# Designing a minibinder against a Thermicanus Hpt domain-containing protein

The starting design is a helical minibinder of 85 residues, set against an Hpt domain-containing protein from Thermicanus. All structures and binding outcomes here come from computational prediction, not from experiment.

Target sequence: MRLSEESERRLTRSLVETLSDTLRQLNEAFREGEKERIRKLGHALKGNSGAHYFGLTKVKEIGIALDKNPDLAENEWRRMVEELEGVIQALQTRSPGRDGRGEAE

Starting design: SRLMREAIRAIRAALRALERVDIPRSPFKADLLFLRAILRGALAYLEEEEEEEEEGDEEDERRWYGFNTFLASYARELVRRDAAQ

Structure prediction before any mutation:
């Protein structure tokens, strides 16, 4: 079953915006040493229903990990950032008109 | 939190609106089925989390629960468009 192009575009755009903003805030909190804020942002990632339904289980996994241990070393942080950026990139690549037919461009 | 409760309320309203649609006959059938499934999952998750008290920055919460509110709003939009067909 396939979403309409309009629905795919709108849902993907909203999800990309949410995840990108969450990643921005995570980086801010890490720079400032705000561990409780990192935990809360992880909790928000853990509960992202849109990511779950798009099969982006990495988002939930990252959220769970940050919720449990917000005090990551810098190398662990960089690895998490790379993973979340990869998810966002994948979403942007499949957005508009990329729901399995992505040959027009 | 206040934003969590608002999201739950919006999802419930959207699911109620979806109940009134003959989805198999709708030109938005695929979209409505998808949104219904996501909204049901989101509601179950949020209702489990409702007992947790989280004091958070409202800006952060707005953006997170804003995605759920968008889903609910979009589902209701499609219900209205179906009724106008």

The binder sits on the target mainly through its second and third helices. On the second, Asp31 hydrogen-bonds to the target's Ser4 and Ser7, Phe34 rests on its Leu3 and Leu11, and Ile38 meets its Tyr53. On the third, Trp64 lies against the target's Ala44 and Asn48, while Phe67, Phe70 and Tyr74 cover the target helix from Ser7 to Leu15. Salt bridges flank these aromatic rings.

Each candidate adds mutations to the reference, the best binder so far, and is compared with it.

## Candidate 1

Tyrosine in place of Phe34, leucine in place of Tyr45, glutamine in place of Glu54 and asparagine in place of Gly56 are predicted to weaken binding. Tyr34 trades the target's Leu11 for Tyr53, perhaps because its hydroxyl suits a nonpolar patch poorly. Leu45 only grazes target Gly47, and the loop mutations give up faint contacts.

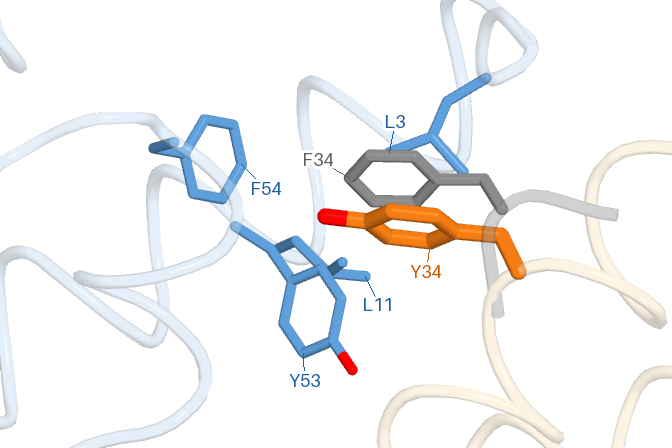
Tyrosine in place of Phe34 near target Leu3, Leu11 and Tyr53, with the old side chain gray, the new one orange and target residues blue. The close-ups each come from a single predicted structure, whose polar contacts are dashed; only those that persist from model to model count as bonds in the text.

## Candidate 2

With tryptophan in place of Asp31, leucine in place of Ala42, aspartate in place of Tyr45 and valine in place of Trp64, predicted binding is far weaker. No reliable pose emerges. Tryptophan probably cannot reproduce Asp31's hydrogen bonds to the target serines, and valine offers much less surface than Trp64.

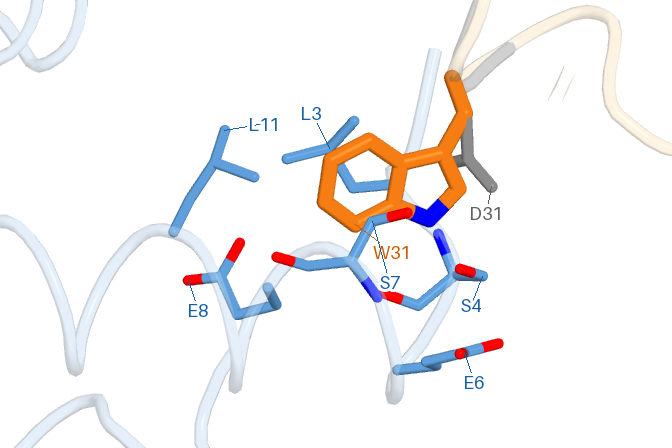
Tryptophan in place of Asp31, overlaid on the reference pose near target Ser4 and Ser7.

## Candidate 3

This candidate has phenylalanine in place of Ala37, methionine in place of Trp64, leucine in place of Tyr74 and threonine in place of Leu78. It is predicted to weaken binding greatly, and its placement is uncertain. Removing the rings that meet the target's Ala44 and Arg10 is a plausible cause.

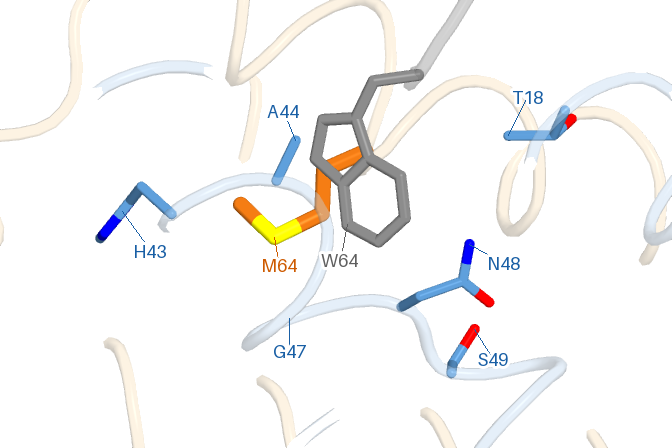
Methionine in place of Trp64 near target Ala44 and Asn48.

## Candidate 4

Threonine in place of Tyr74 and tyrosine in place of Glu77 are predicted to weaken binding sharply. The complex cannot be modelled with confidence. Threonine is probably too short to match Tyr74's hydrogen bond to target Ser7, and Tyr77 lacks the charge that pairs with target Arg10.

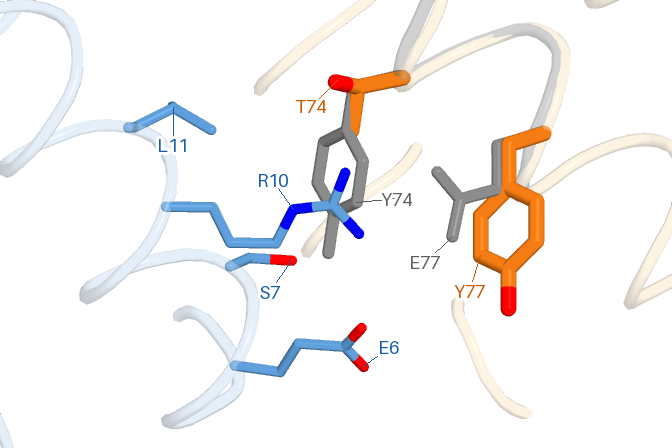
Threonine in place of Tyr74 and tyrosine in place of Glu77, overlaid on the reference pose near target Ser7 and Arg10.

## Candidate 5

The mutations are asparagine in place of Asp31, valine in place of Ala37, phenylalanine in place of Tyr45 and arginine in place of Glu49. Predicted binding weakens greatly, with no dependable pose. Neutral asparagine may hold the target serines less well, and Arg49 replaces a hydrogen-bond partner of target His43.

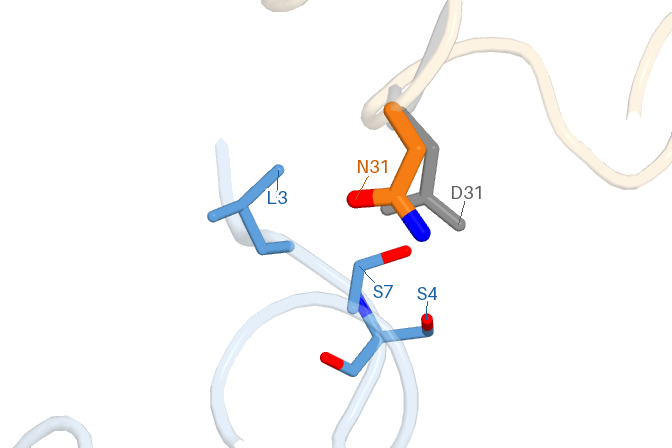
Asparagine in place of Asp31, overlaid on the reference pose near target Ser4 and Ser7.

## Candidate 6

Tyrosine in place of Phe34, tryptophan in place of Ala42, serine in place of Leu78 and tyrosine in place of Arg81 make predicted binding much weaker. Without a trustworthy pose, the cause is unclear. Trp42 may crowd target Ser49, and Tyr81 cannot form Arg81's salt bridge with target Glu6.

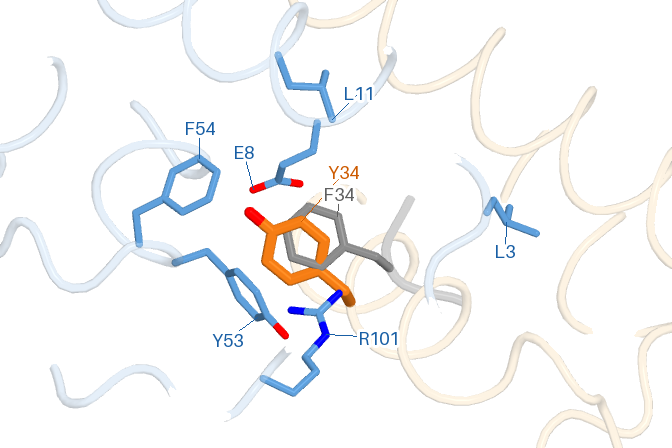
Tyrosine in place of Phe34 near target Leu3, Leu11 and Phe54.

## Candidate 7

Together, leucine in place of Ile38, histidine in place of Gly41, phenylalanine in place of Tyr45 and valine in place of Asp60 are predicted to strengthen binding greatly. His41 reaches the target's Ser49, His52 and Tyr53, where glycine makes no lasting contact. Leu38 adds a backbone hydrogen bond to target Ser49, and Phe45 gains target His43. Better coverage of this loop appears to outweigh the loss of Asp60's salt bridge with target Arg37. All four mutations enter the reference.

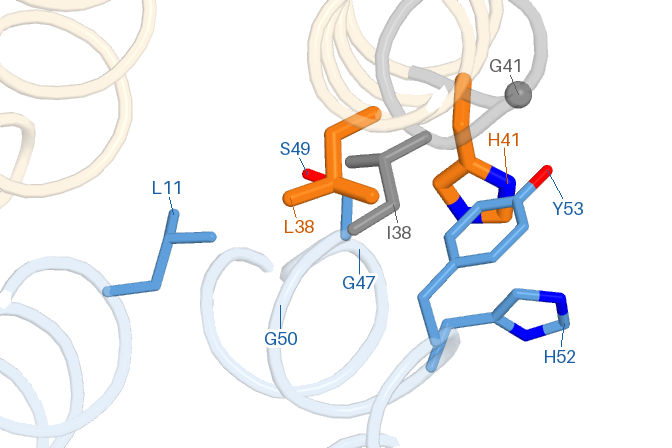
Leucine in place of Ile38 and histidine in place of Gly41 near target Ser49, His52 and Tyr53.

## Candidate 8

Proline in place of Ala30, phenylalanine in place of Leu33, glutamine in place of Phe67 and leucine in place of Phe70 are predicted to weaken binding severely. The binder finds no convincing position. It loses the rings covering the target's Leu11, Ser14 and Leu15, and proline may disturb its second helix.

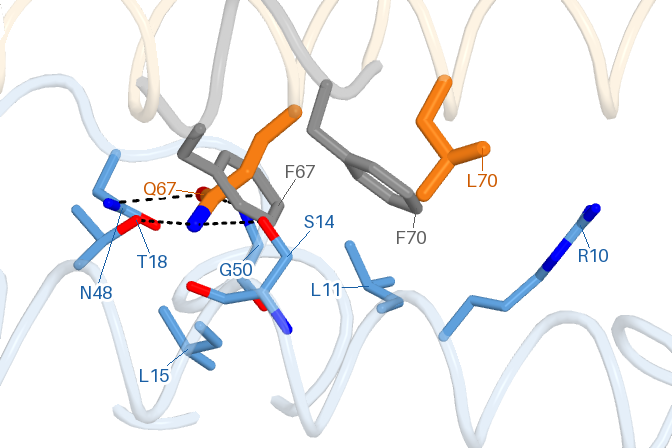
Glutamine in place of Phe67 and leucine in place of Phe70 near target Leu11, Ser14 and Leu15.

## Candidate 9

With glutamate in place of Leu33, aspartate in place of Glu51, alanine in place of Gly66 and tyrosine in place of Arg81, predicted binding weakens greatly. The pose is unreliable. Of the replaced residues, only Arg81 consistently touches the target, so its salt bridge with target Glu6 may matter.

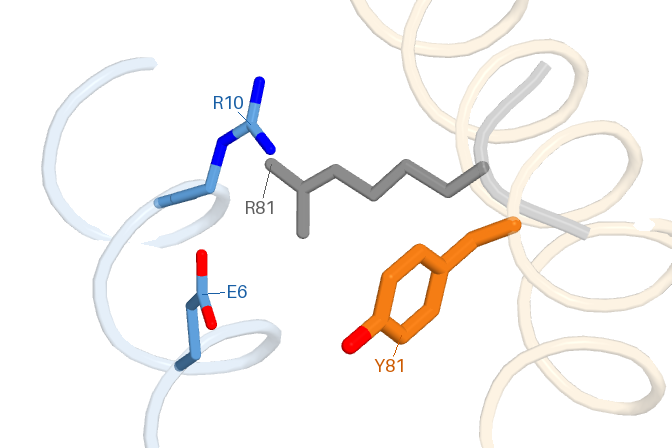
Tyrosine in place of Arg81 near target Glu6 and Arg10.

## Candidate 10

Aspartate in place of Glu49 and leucine in place of Phe70 are predicted to weaken binding markedly. Asp49 keeps contact with target His43 and adds a hydrogen bond. Leu70, however, loses target Leu11 and only brushes Arg10 and Ser14, while the binder's Phe67 loses target Thr18. The missing ring is the likelier cause.

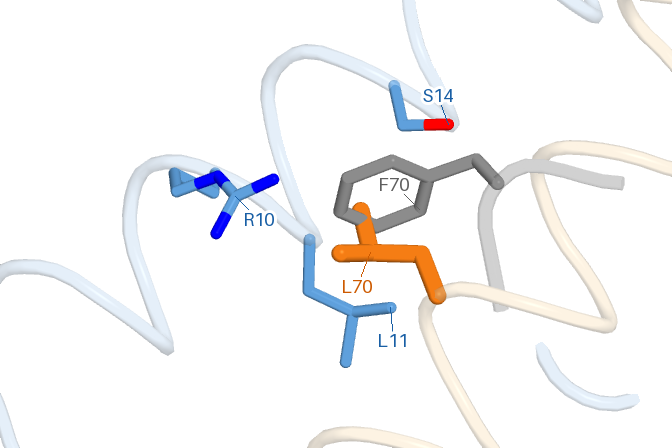
Leucine in place of Phe70 near target Arg10, Leu11 and Ser14.

## Candidate 11

Here isoleucine stands in place of Phe34, Glu54 and Tyr74, and leucine in place of Phe67. Binding is predicted to weaken greatly. Ile34 loses the target's Leu11 and Phe54, Leu67 makes only glancing contacts, and Ile74 has no hydroxyl for target Ser7. Being hydrophobic seems insufficient here without a ring's reach.

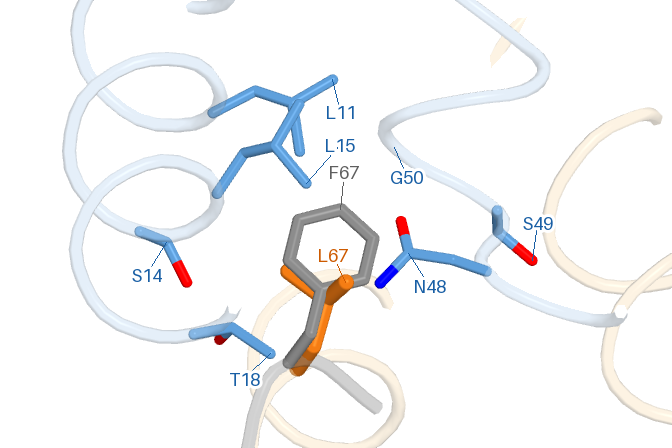
Leucine in place of Phe67 near target Ser14, Leu15 and Thr18.

## Candidate 12

Isoleucine in place of Val60, glutamate in place of Trp64, phenylalanine in place of Gly66 and histidine in place of Phe67 give far weaker predicted binding. His67 adds hydrogen bonds to the target's Ser14 and Asn48, and Glu64 still meets its Ala44, so contacts alone explain little. Burying these more polar side chains may be costly.

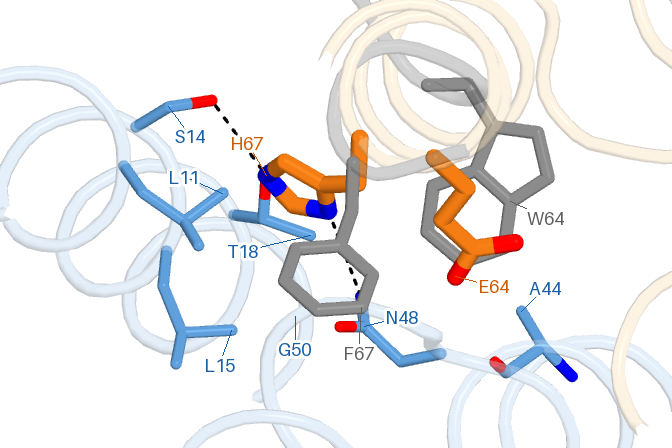
Histidine in place of Phe67 and glutamate in place of Trp64 near target Ser14, Ala44 and Asn48, with the old binder overlaid on the new pose.

## Candidate 13

Aspartate in place of Glu49, glutamine in place of Glu51, arginine in place of Phe67 and alanine in place of Glu77 are predicted to weaken binding. Arg67 keeps target Thr18 but leaves Ser14, Leu15 and Gly50, probably a poor seat for a charge. Ala77 gives up the salt bridge with target Arg10.

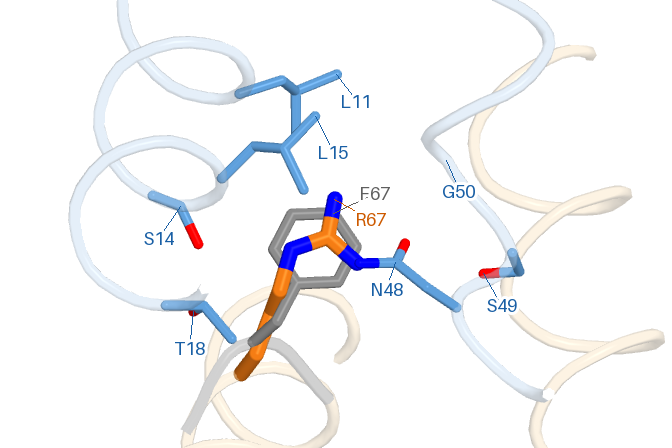
Arginine in place of Phe67 near target Ser14, Leu15 and Thr18.

## Candidate 14

The binder receives methionine in place of Ala30, tyrosine in place of Trp64, aspartate in place of Tyr74 and threonine in place of Arg81. Predicted binding weakens drastically, and no pose is credible. Losing both Tyr74's hold on target Ser7 and Arg81's on target Glu6 may loosen that end of the interface.

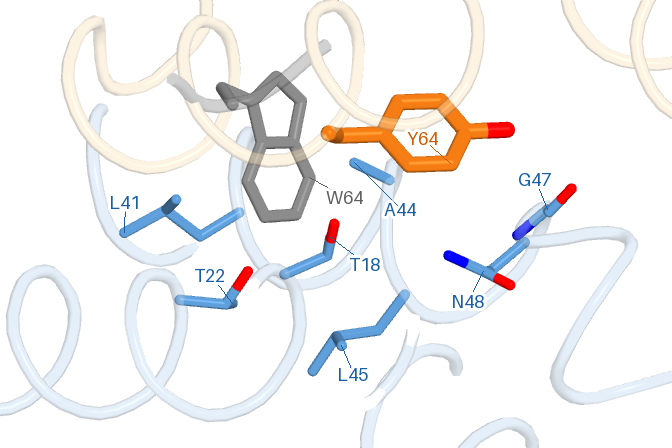
Tyrosine in place of Trp64, overlaid on the reference pose near target Thr18 and Ala44.

## Candidate 15

Glutamate in place of Leu33, threonine in place of Glu49, aspartate in place of Glu61 and proline in place of Arg63 are predicted to strengthen binding. Thr49 adds a hydrogen bond to target His43. Pro63 keeps target Asp21 and gains Gln25, and proline is often tolerated this early in a helix. Glu33 and Asp61 make little or no contact. This candidate becomes the reference.

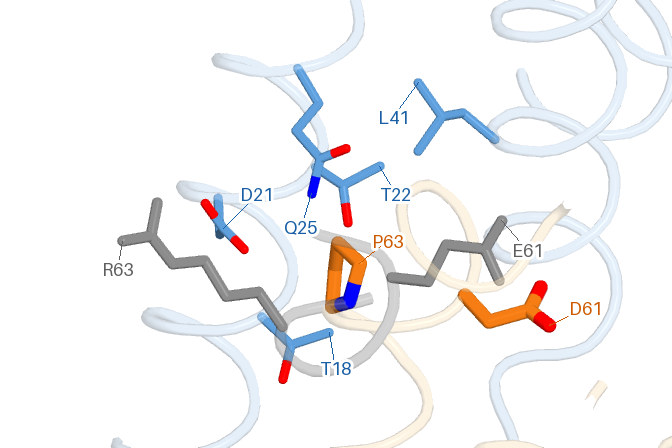
Proline in place of Arg63 and aspartate in place of Glu61, shown with target Asp21 and Gln25.

## Candidate 16

With histidine in place of Asp31, methionine in place of Phe34, threonine in place of Leu38 and arginine in place of His41, binding is predicted to weaken greatly. The pose shifts. His31 loses the hydrogen bonds to the target's Ser4 and Ser7, and Met34 retains only its Tyr53. Arg41 hydrogen-bonds to target His52 but approaches the like-charged target Lys60.

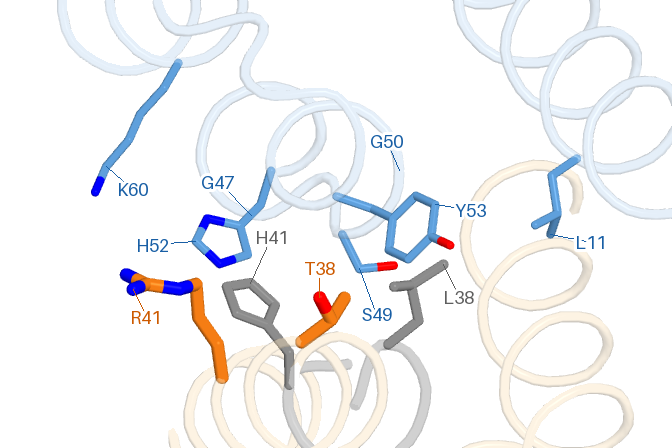
Threonine in place of Leu38 and arginine in place of His41 near target His52, Tyr53 and Lys60.

## Candidate 17

Isoleucine in place of Leu38, glycine in place of His41, tyrosine in place of Phe45 and leucine in place of Pro63 weaken predicted binding. Ile38 matches leucine's contacts and Tyr45 adds hydrogen bonds to target His43, but Gly41 all but abandons the target loop. That points toward His41, although Leu63 also trades target Gln25 for Thr22.

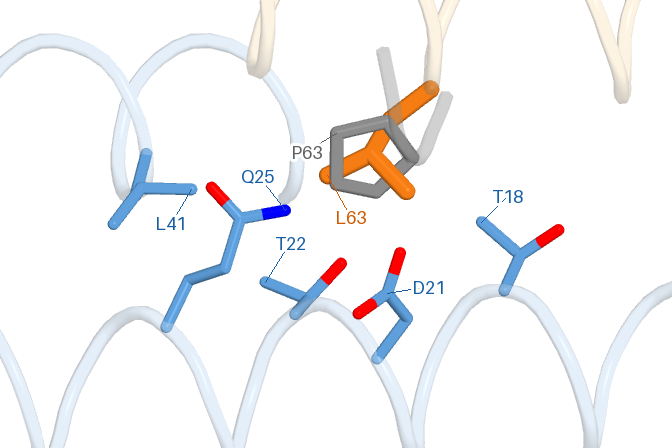
Leucine in place of Pro63 near target Asp21, Thr22 and Gln25.

## Candidate 18

Arginine in place of Ala42 and asparagine in place of Gly66 are predicted to strengthen binding. Direct contacts hardly explain it: Arg42 skims the target loop from Gly47 to Ser49, and Asn66 makes no lasting contact. Elsewhere some contacts lapse, while the binder's His41 gains target Asn48 and its Glu59 pairs with target Arg37. Replacing a glycine may also steady the helix. Both mutations are carried forward.

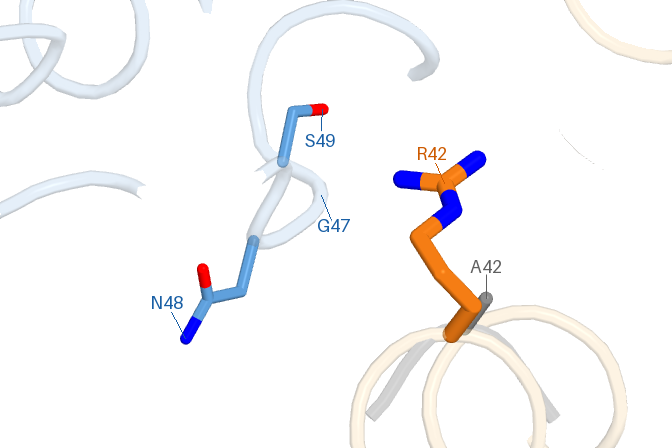
Arginine in place of Ala42 near target Gly47, Asn48 and Ser49.

## Candidate 19

Tyrosine in place of Phe34 and isoleucine in place of Phe70 are predicted to weaken binding greatly. Tyr34 leaves the target's Leu3, Leu11 and Phe54 and hydrogen-bonds to the backbone of its His52. Ile70 keeps only target Leu11. The binder shifts, and Asp31 loses its hydrogen bonds to the target serines.

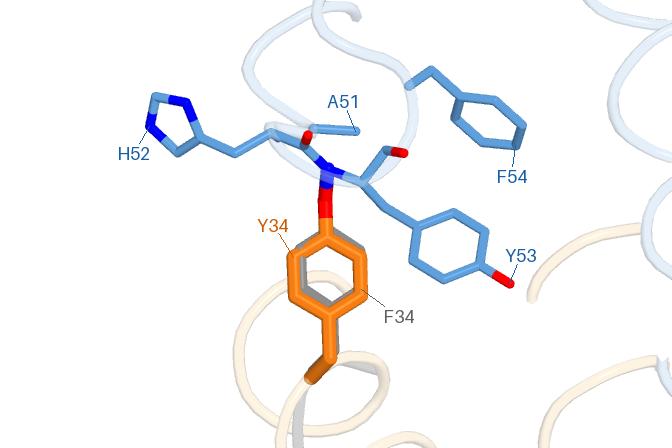
Tyrosine in place of Phe34 near target His52, Tyr53 and Phe54, with the old binder overlaid on the new pose.

## What the predictions favor

Candidate 18 is the best design overall, combining its mutations with those of candidates 7 and 15. Its interface is modelled with confidence, and its predicted binding is far stronger than the starting design's.

Final design: SRLMREAIRAIRAALRALERVDIPRSPFKADLEFLRALLRHRLAFLEETEEEEEEGDEEVDRPWYNFNTFLASYARELVRRDAAQ

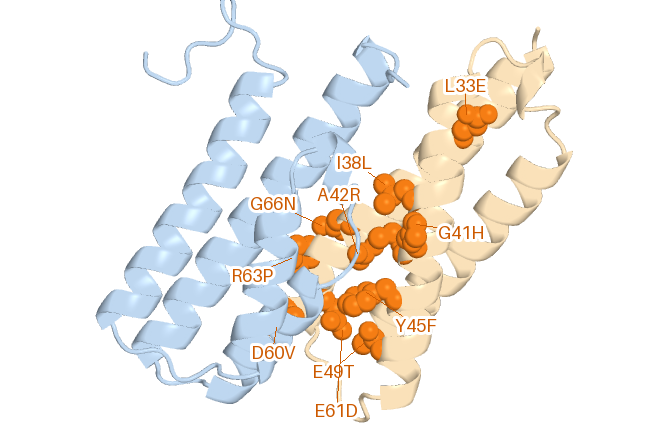
The final complex, with the target pale blue, the binder pale orange and side chains that differ from the start as orange spheres.

Mutations always come in groups, so preferences at single positions are inferences. The predictions favor an aromatic core: Phe34 against the target's Leu3, Leu11, Tyr53 and Phe54; Trp64 against its Thr18, Leu19, Ala44 and Leu45; and Phe67, Phe70 and Tyr74 along its helix from Ser7 to Thr18. Every candidate that replaces one of these rings is predicted to bind more weakly.

Around that core, they favor Leu38, His41 and Phe45 covering the target from His43 to Ser49, with Thr49 hydrogen-bonding to target His43. Asp31 supplies a short, charged acceptor for the target's Ser4 and Ser7, while Glu59, Glu77 and Arg81 complement its Arg37, Arg10 and Glu6. The changes to avoid are smaller or more polar side chains in the core, even a hydroxyl on Phe34, and the loss of Asp31 or Arg81.